Side-chain replacements in an antibody Fv against a bacterial LytTR-type domain

A tyrosine on one strand of the target, a bacterial HTH LytTR-type domain-containing protein, lay where the first and second light-chain CDR loops of the starting antibody met its surface.

Target sequence: MKITVEHVSVTENEVILRCPELDQEMLHILSLLRSGLQRLCVWNDEREVTLLTPDEMVYCESVDERTFVYAASTVYQTALSLAEVEGRYGETGCCRISKSAVVNLHHIRSLKSMPAGRIEAVLETGEKLLVSRHYAPLLRERLGL

Starting Fv: VH: QVQLQESGPGLVKPSETLSLTCTVSGFSVSSANWHWVRQAPGKGLEWLGVINTDGEISYNTPFTSRLTISVDTSKNQFSLKLSSVTAADTAVYYCARIGMPSSAHWGQGTLVTVSS VL: EIVLTQSPDFQSVTPKEKVTITCRASQSLSLRLHWYQQKPDQSPKLLIKHVFQSASGIPSRFSGSGSGTDFTLTINSLEAEDAATYYCQQSNSTPPTFGQGTKLEIK

The two are predicted to dock like this:
Amino acid sequence: MKITVEHVSVTENEVILRCPELDQEMLHILSLLRSGLQRLCVWNDEREVTLLTPDEMVYCESVDERTFVYAASTVYQTALSLAEVEGRYGETGCCRISKSAVVNLHHIRSLKSMPAGRIEAVLETGEKLLVSRHYAPLLRERLGL
Amino acid sequence: QVQLQESGPGLVKPSETLSLTCTVSGFSVSSANWHWVRQAPGKGLEWLGVINTDGEISYNTPFTSRLTISVDTSKNQFSLKLSSVTAADTAVYYCARIGMPSSAHWGQGTLVTVSS
Amino acid sequence: EIVLTQSPDFQSVTPKEKVTITCRASQSLSLRLHWYQQKPDQSPKLLIKHVFQSASGIPSRFSGSGSGTDFTLTINSLEAEDAATYYCQQSNSTPPTFGQGTKLEIK
């Protein structure tokens, strides 16, 4: 496979895939590019739309069938369900921690075992989230514990 | 809209059990975290405990030995029992949905007096 | 547990004045700091959520600010109906806790 990088005057960066046919190797490369470019459309209470990168998501919380997205300094809402966030962003670090919450593993600073098989996750923001008994094994597995 | 209504006896004798029920309407009791908060006359707000969407309960530390929170999904209700009450447990008791990203909802509160 | 300390405990104020109420946390908080208003014989009412965000239906004269351990509720032009007790509340950690309250009275 040949990889070429050109320094040219453009208004937007481009990635060009050239192949005689879209085989399994090319489909895999395409999926990696889409995954890396995948941003989450969110809005604030003033309905101002923003696109978040996966790393800008600290955690998500479902309330009244609405999905809220916590970033470092702002809380947004998204049109995705919590299940859709979990499914779409699982490979970028999102992990289910309860029926109503998904955390980005990259933002976890530490874990503390709690009674009844629960976990307290301390985030880099200083916030503390409770991981339910049902989801505690999943979190440990994802973190290699 | 979500509405919360506390119910239960307004007078409880010392050493007995205080029992309250919160009826939730306009929303499922299973779909949010539900809190009990109390306020002694002339005093501030004191958090008692919460039941979360996973059915897991957390109690405020001073109450862990006396407090029971439960949920009845068929009646869309959650309940509080506080055992071995004294005059210090006299307060207005609120059920609430607080700490939410969207909004907060409180019941009207019910005064429970502990007296012989 | 996180202790929230409000200042002042009590303030008598003239209508149309700007009022500030502070809340200091015993440790650094994230966005999980909220403000409530409570009038006599009523339930608490959410004013400001997540430090800065007005709750639905709250007059624009109410605003919140702060970060870390120091947070402020501001009433830019006090109205007579704003006489109440005000509480900050954190949901950064379990247990959630409240400040001791600030009572505002109208002169």

All structures were predicted, and each effect came from comparing computed interfaces, with nothing measured. Antibody residues are marked VH or VL and numbered sequentially along each chain; unmarked residues belong to the target.

In the starting model, VL covered that tyrosine, Y70, along with Y59, E61 and the stretch from G126 to K128. VH reached V63, D64 and F68 through CDR-H3, and S98 to S100, R118, S132 and R133 through CDR-H2.

Round 1 tested VL R32K, and the takeaway was that predicted binding improved. The arginine had formed salt bridges with E61 and E127, hydrogen-bonded to Y59 and rested against Y70. Lysine kept all of these except the bridge to E61. Nearby, VL S30 exchanged its hydrogen bond to E127 for contact with T125, and VL H50 lost its bond to Y70. The contacts do not readily explain the gain, although a slimmer cation may fit better beside the tyrosines. The replacement entered the working design.

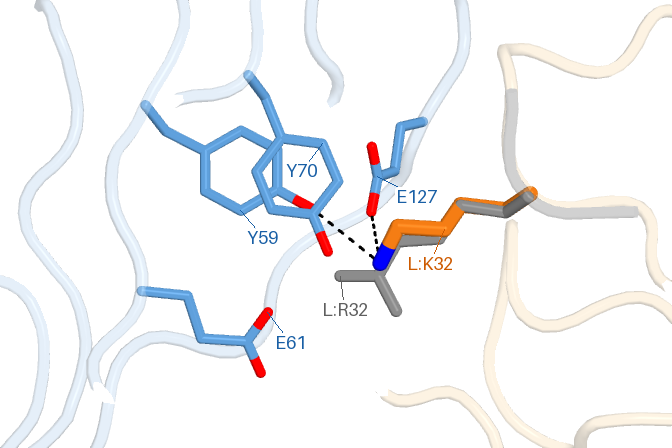
VL R32K, with the old side chain in gray, the new one in orange and target residues Y59, E61, Y70 and E127 in blue. The close-ups each come from a single predicted structure, whose polar contacts are dashed; the text counts only contacts that most of the models share.

In round 2, VH T53Y made for a far worse predicted binder. The threonine in CDR-H2 had sat against S100 and hydrogen-bonded to it, whereas tyrosine found no stable partner. The pose shifted, VH F27 left D64, and VH D54 lost its contact with S98 and its bond to the K99 backbone. The ring was probably too large for a spot suited to a short hydroxyl side chain. Threonine was retained.

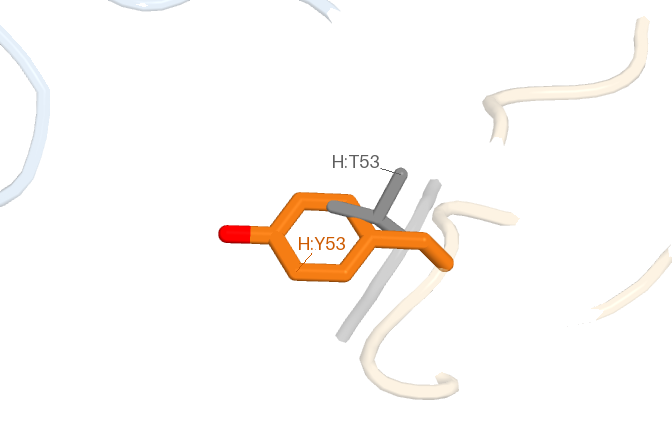
VH T53Y, with the previous binder laid onto the new pose and no target residue near enough to draw.

After VL N92H in round 3, the predicted affinity was much lower. The asparagine in CDR-L3 had hydrogen-bonded through its side chain to the G126 backbone, while its main chain paired with that of K128. Histidine still touched E127 and bonded to the K128 backbone, but the G126 bond and main-chain pairing disappeared. VH T53 and VH D54 also lost their bonds to S100 and K99, suggesting that the bulkier ring disturbed the seating of both chains. The replacement was dropped.

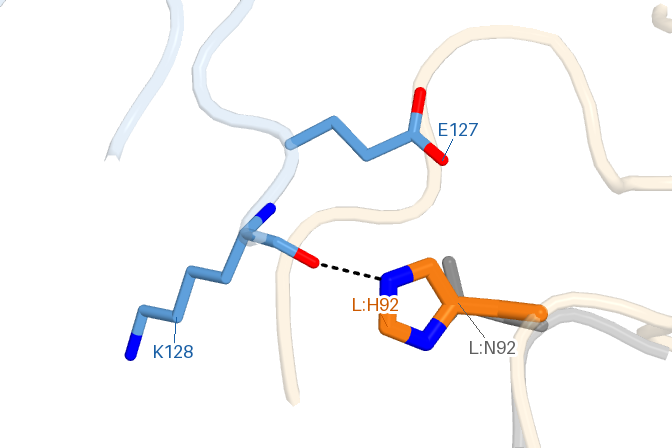
VL N92H beside E127 and K128, with the previous binder laid onto the new pose.

For VL S30Y in round 4, the finding was that modelled binding deteriorated. Serine had touched only T125; tyrosine also reached V58, Y59, Y70 and E127 and hydrogen-bonded to the A71 backbone. However, the pose moved, and CDR-H2 lost its contact with S98 and its bonds to K99 and S100. The local gains apparently did not repay those losses, and serine stayed.

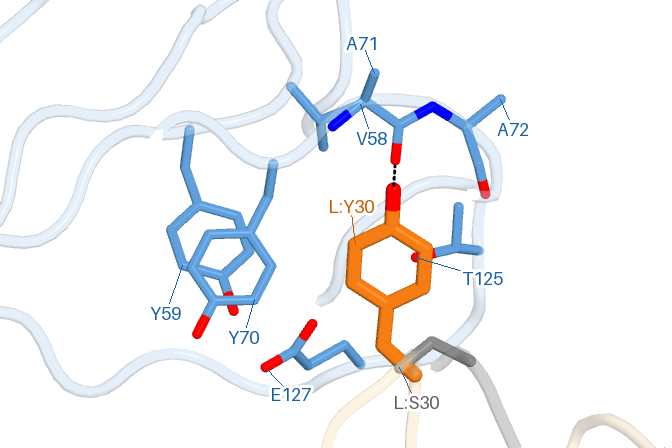
VL S30Y among V58, Y59, Y70, A71, A72, T125 and E127.

Against the target, VL S93W in round 5 gave a much poorer binder in the prediction. Tryptophan lay against K128, as serine had, and acquired no further partner. VL K32 gained a salt bridge to E61 and VL Q53 a bond to the V75 backbone, but the same CDR-H2 contacts with S98 to S100 gave way. Accommodating the large indole may have pulled VH from that patch. The working design was unchanged.

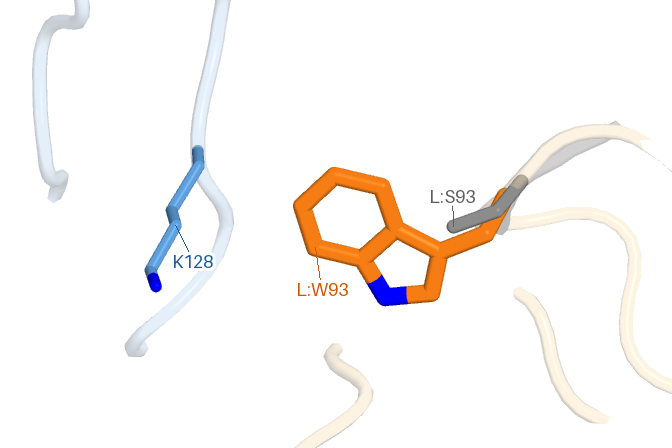
VL S93W beside K128, with the previous binder laid onto the new pose.

After VH M100G in round 6, the computed affinity was much higher. Methionine in CDR-H3 had leaned on V63, while glycine only grazed Y70. The gains appeared elsewhere: neighbouring VH P101 now lay against E61 and Y70 as well as V63 and F68, and VH S31 formed a main-chain hydrogen bond with the D64 backbone. Removing the long side chain, or adding glycine's backbone freedom, probably let the loops settle closer to the target. The replacement was carried forward alongside VL R32K.

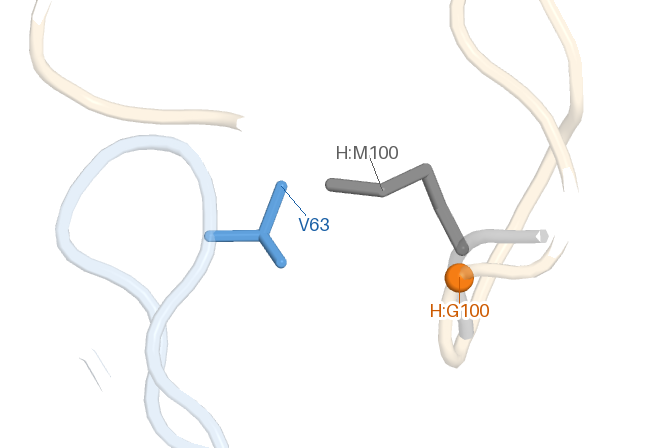
VH M100G beside V63.

Round 7 introduced VL N92A, and the upshot was that predicted binding deteriorated sharply. Alanine, lacking an amide, could not bond to G126, and the main-chain pairing with K128 dwindled to a glancing contact. VH S31 lost its backbone bond to D64, and VH T53 came away from S100. Since a smaller residue fared badly too, bulk alone seemed insufficient to explain this position. Asparagine was kept.

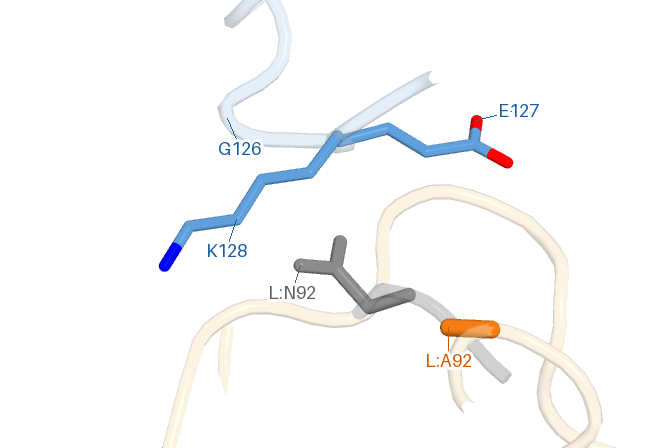
VL N92A beside G126, E127 and K128.

In round 8, VL T94I made for an essentially unchanged binder by prediction. Threonine had no persistent contact with the target, and isoleucine reached L130. The two aliphatic side chains were chemically compatible, but their contact was perhaps too peripheral to matter. The replacement was not adopted.

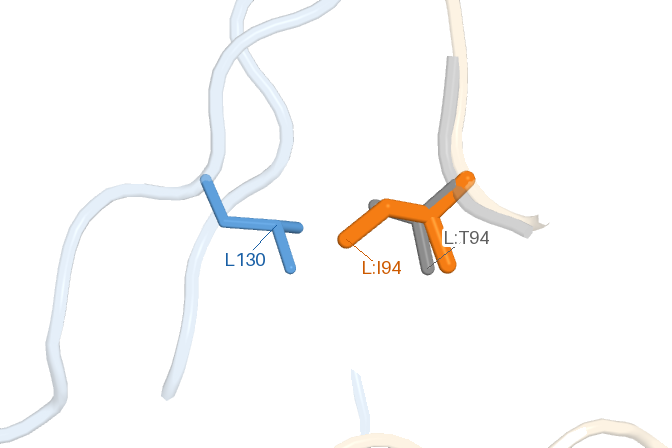
VL T94I beside L130.

After VL K32R in round 9, which restored the starting residue, the expected affinity was lower. Arginine preserved the bond to Y59, the contact with Y70 and the salt bridge to E127, but lacked the hydrogen bond that lysine by now made to Y70. Lysine had also been preferred in round 1 without that bond, so overall fit may be the common cause. It remained in the working design.

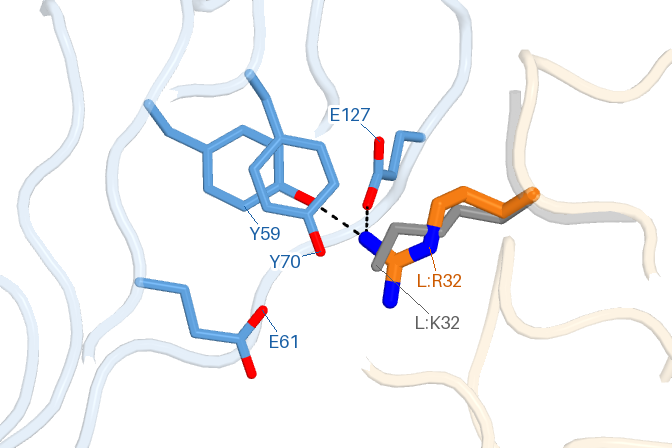
VL K32R among Y59, E61, Y70 and E127.

The result for VH S58T in round 10 was that modelled binding held about steady. Serine had only brushed R118 and L130, while threonine hydrogen-bonded to R118. A bond at a protein surface competes with water, which may explain why this one brought no clear benefit. Serine was retained.

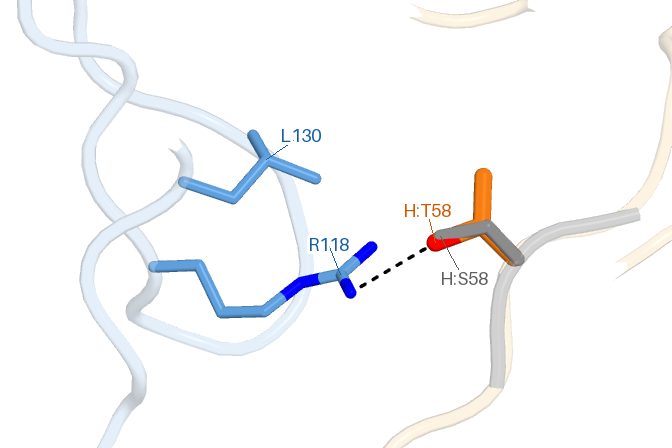
VH S58T beside R118 and L130.

Round 11, VL N92V, yielded a far worse predicted binder. The complex could not be placed reliably, so no contacts could be assigned to valine. Its branched, nonpolar side chain cannot reproduce the bond from asparagine to the G126 backbone. Histidine and alanine had also lacked that bond, pointing to the amide as the likely requirement. Valine was rejected.

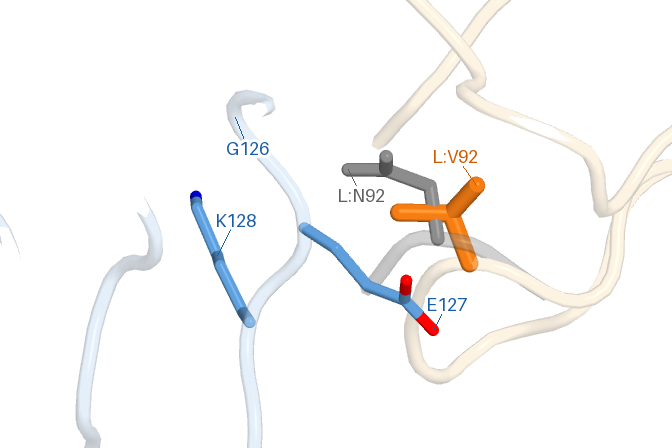
VL N92V with G126, E127 and K128.

After VH N33H in round 12, the computed affinity was about the same. This CDR-H1 asparagine had made no lasting contact, and histidine only skimmed E61 and S100, presumably too lightly to contribute. The working design kept asparagine.

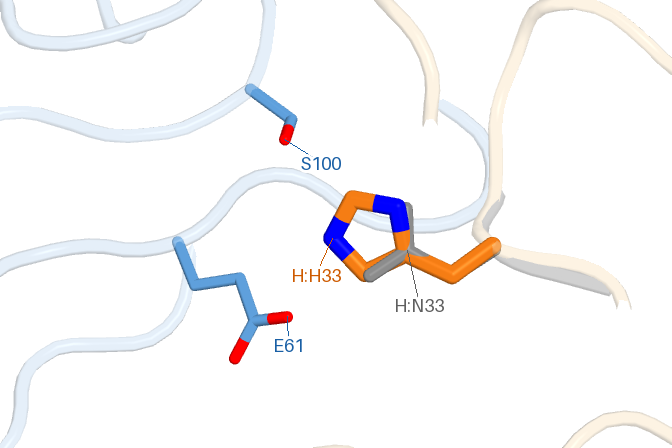
VH N33H near E61 and S100.

For VH F27H in round 13, the takeaway was that predicted binding changed little. Histidine rested against D64 as phenylalanine had, with no added hydrogen bond or salt bridge. Either flat ring appeared adequate here, and phenylalanine stayed.

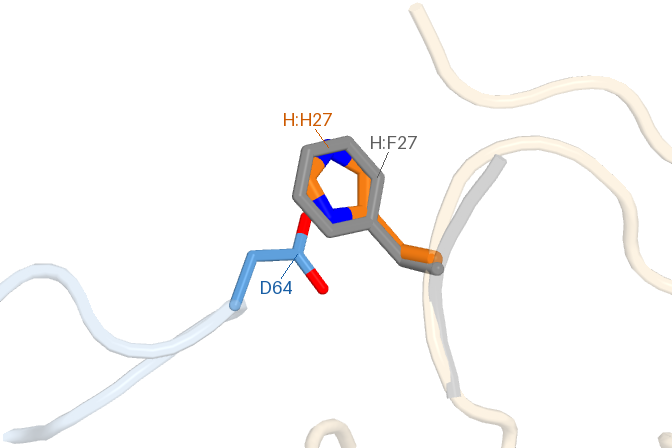
VH F27H beside D64.

In round 14, VH R97Y made for a binder of roughly equal predicted strength. Arginine had touched V63 and formed a salt bridge with D64. Tyrosine kept the V63 contact and gave up the bridge, while VH F27 gained contact with V63. The added nonpolar contact may have offset the loss, or the bridge may have been worth little. The replacement was not carried forward.

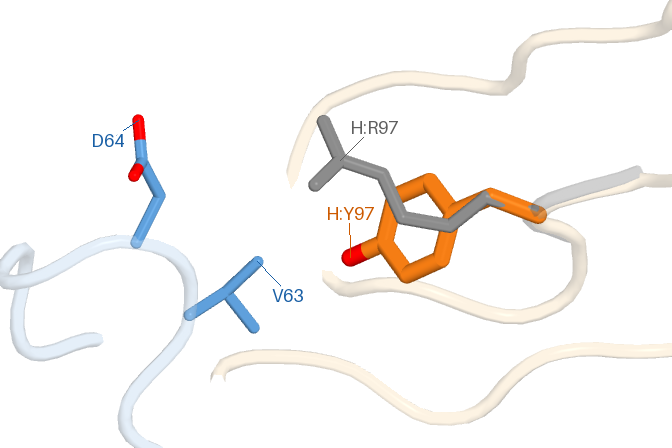
VH R97Y beside V63 and D64.

The best design overall combined VL R32K with VH M100G. It was predicted to bind far better than the starting Fv, and its interface was modelled with confidence.

Final Fv: VH: QVQLQESGPGLVKPSETLSLTCTVSGFSVSSANWHWVRQAPGKGLEWLGVINTDGEISYNTPFTSRLTISVDTSKNQFSLKLSSVTAADTAVYYCARIGGPSSAHWGQGTLVTVSS VL: EIVLTQSPDFQSVTPKEKVTITCRASQSLSLKLHWYQQKPDQSPKLLIKHVFQSASGIPSRFSGSGSGTDFTLTINSLEAEDAATYYCQQSNSTPPTFGQGTKLEIK

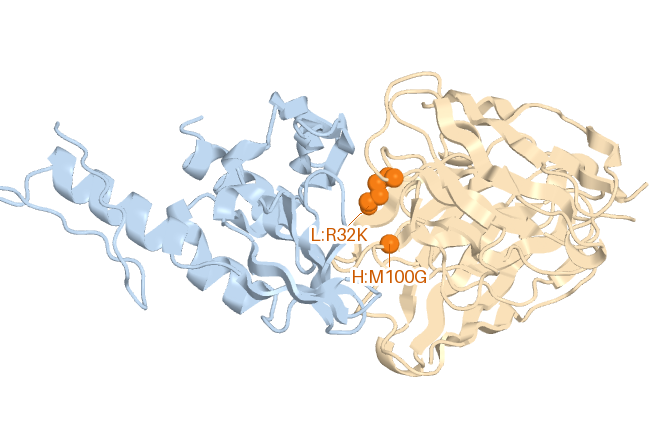
The whole final complex, with the target in pale blue, the binder in pale orange and the side chains changed from the start as orange spheres.

Taken together, the predictions favored a binder that engaged several patches of this target at once. In VL, they favored asparagine at position 92, bonded to the backbone of G126 and K128, and lysine over arginine at position 32, pairing with E127 beside Y59 and Y70. In VH, they favored glycine over methionine at position 100, with VH P101 spread across E61, V63, F68 and Y70. The short polar side chains of VH T53 and VH D54 held the patch from S98 to S100, which loosened in most of the designs that fared worse.

The predictions disfavored large aromatic residues at VH 53, VL 30 and VL 93, and every replacement tried for VL N92. They tolerated the alternatives tested at VH 27, 33, 58 and 97 and at VL 94, without rewarding them. Close seating of both chains appeared to matter more than extra contacts from any single side chain.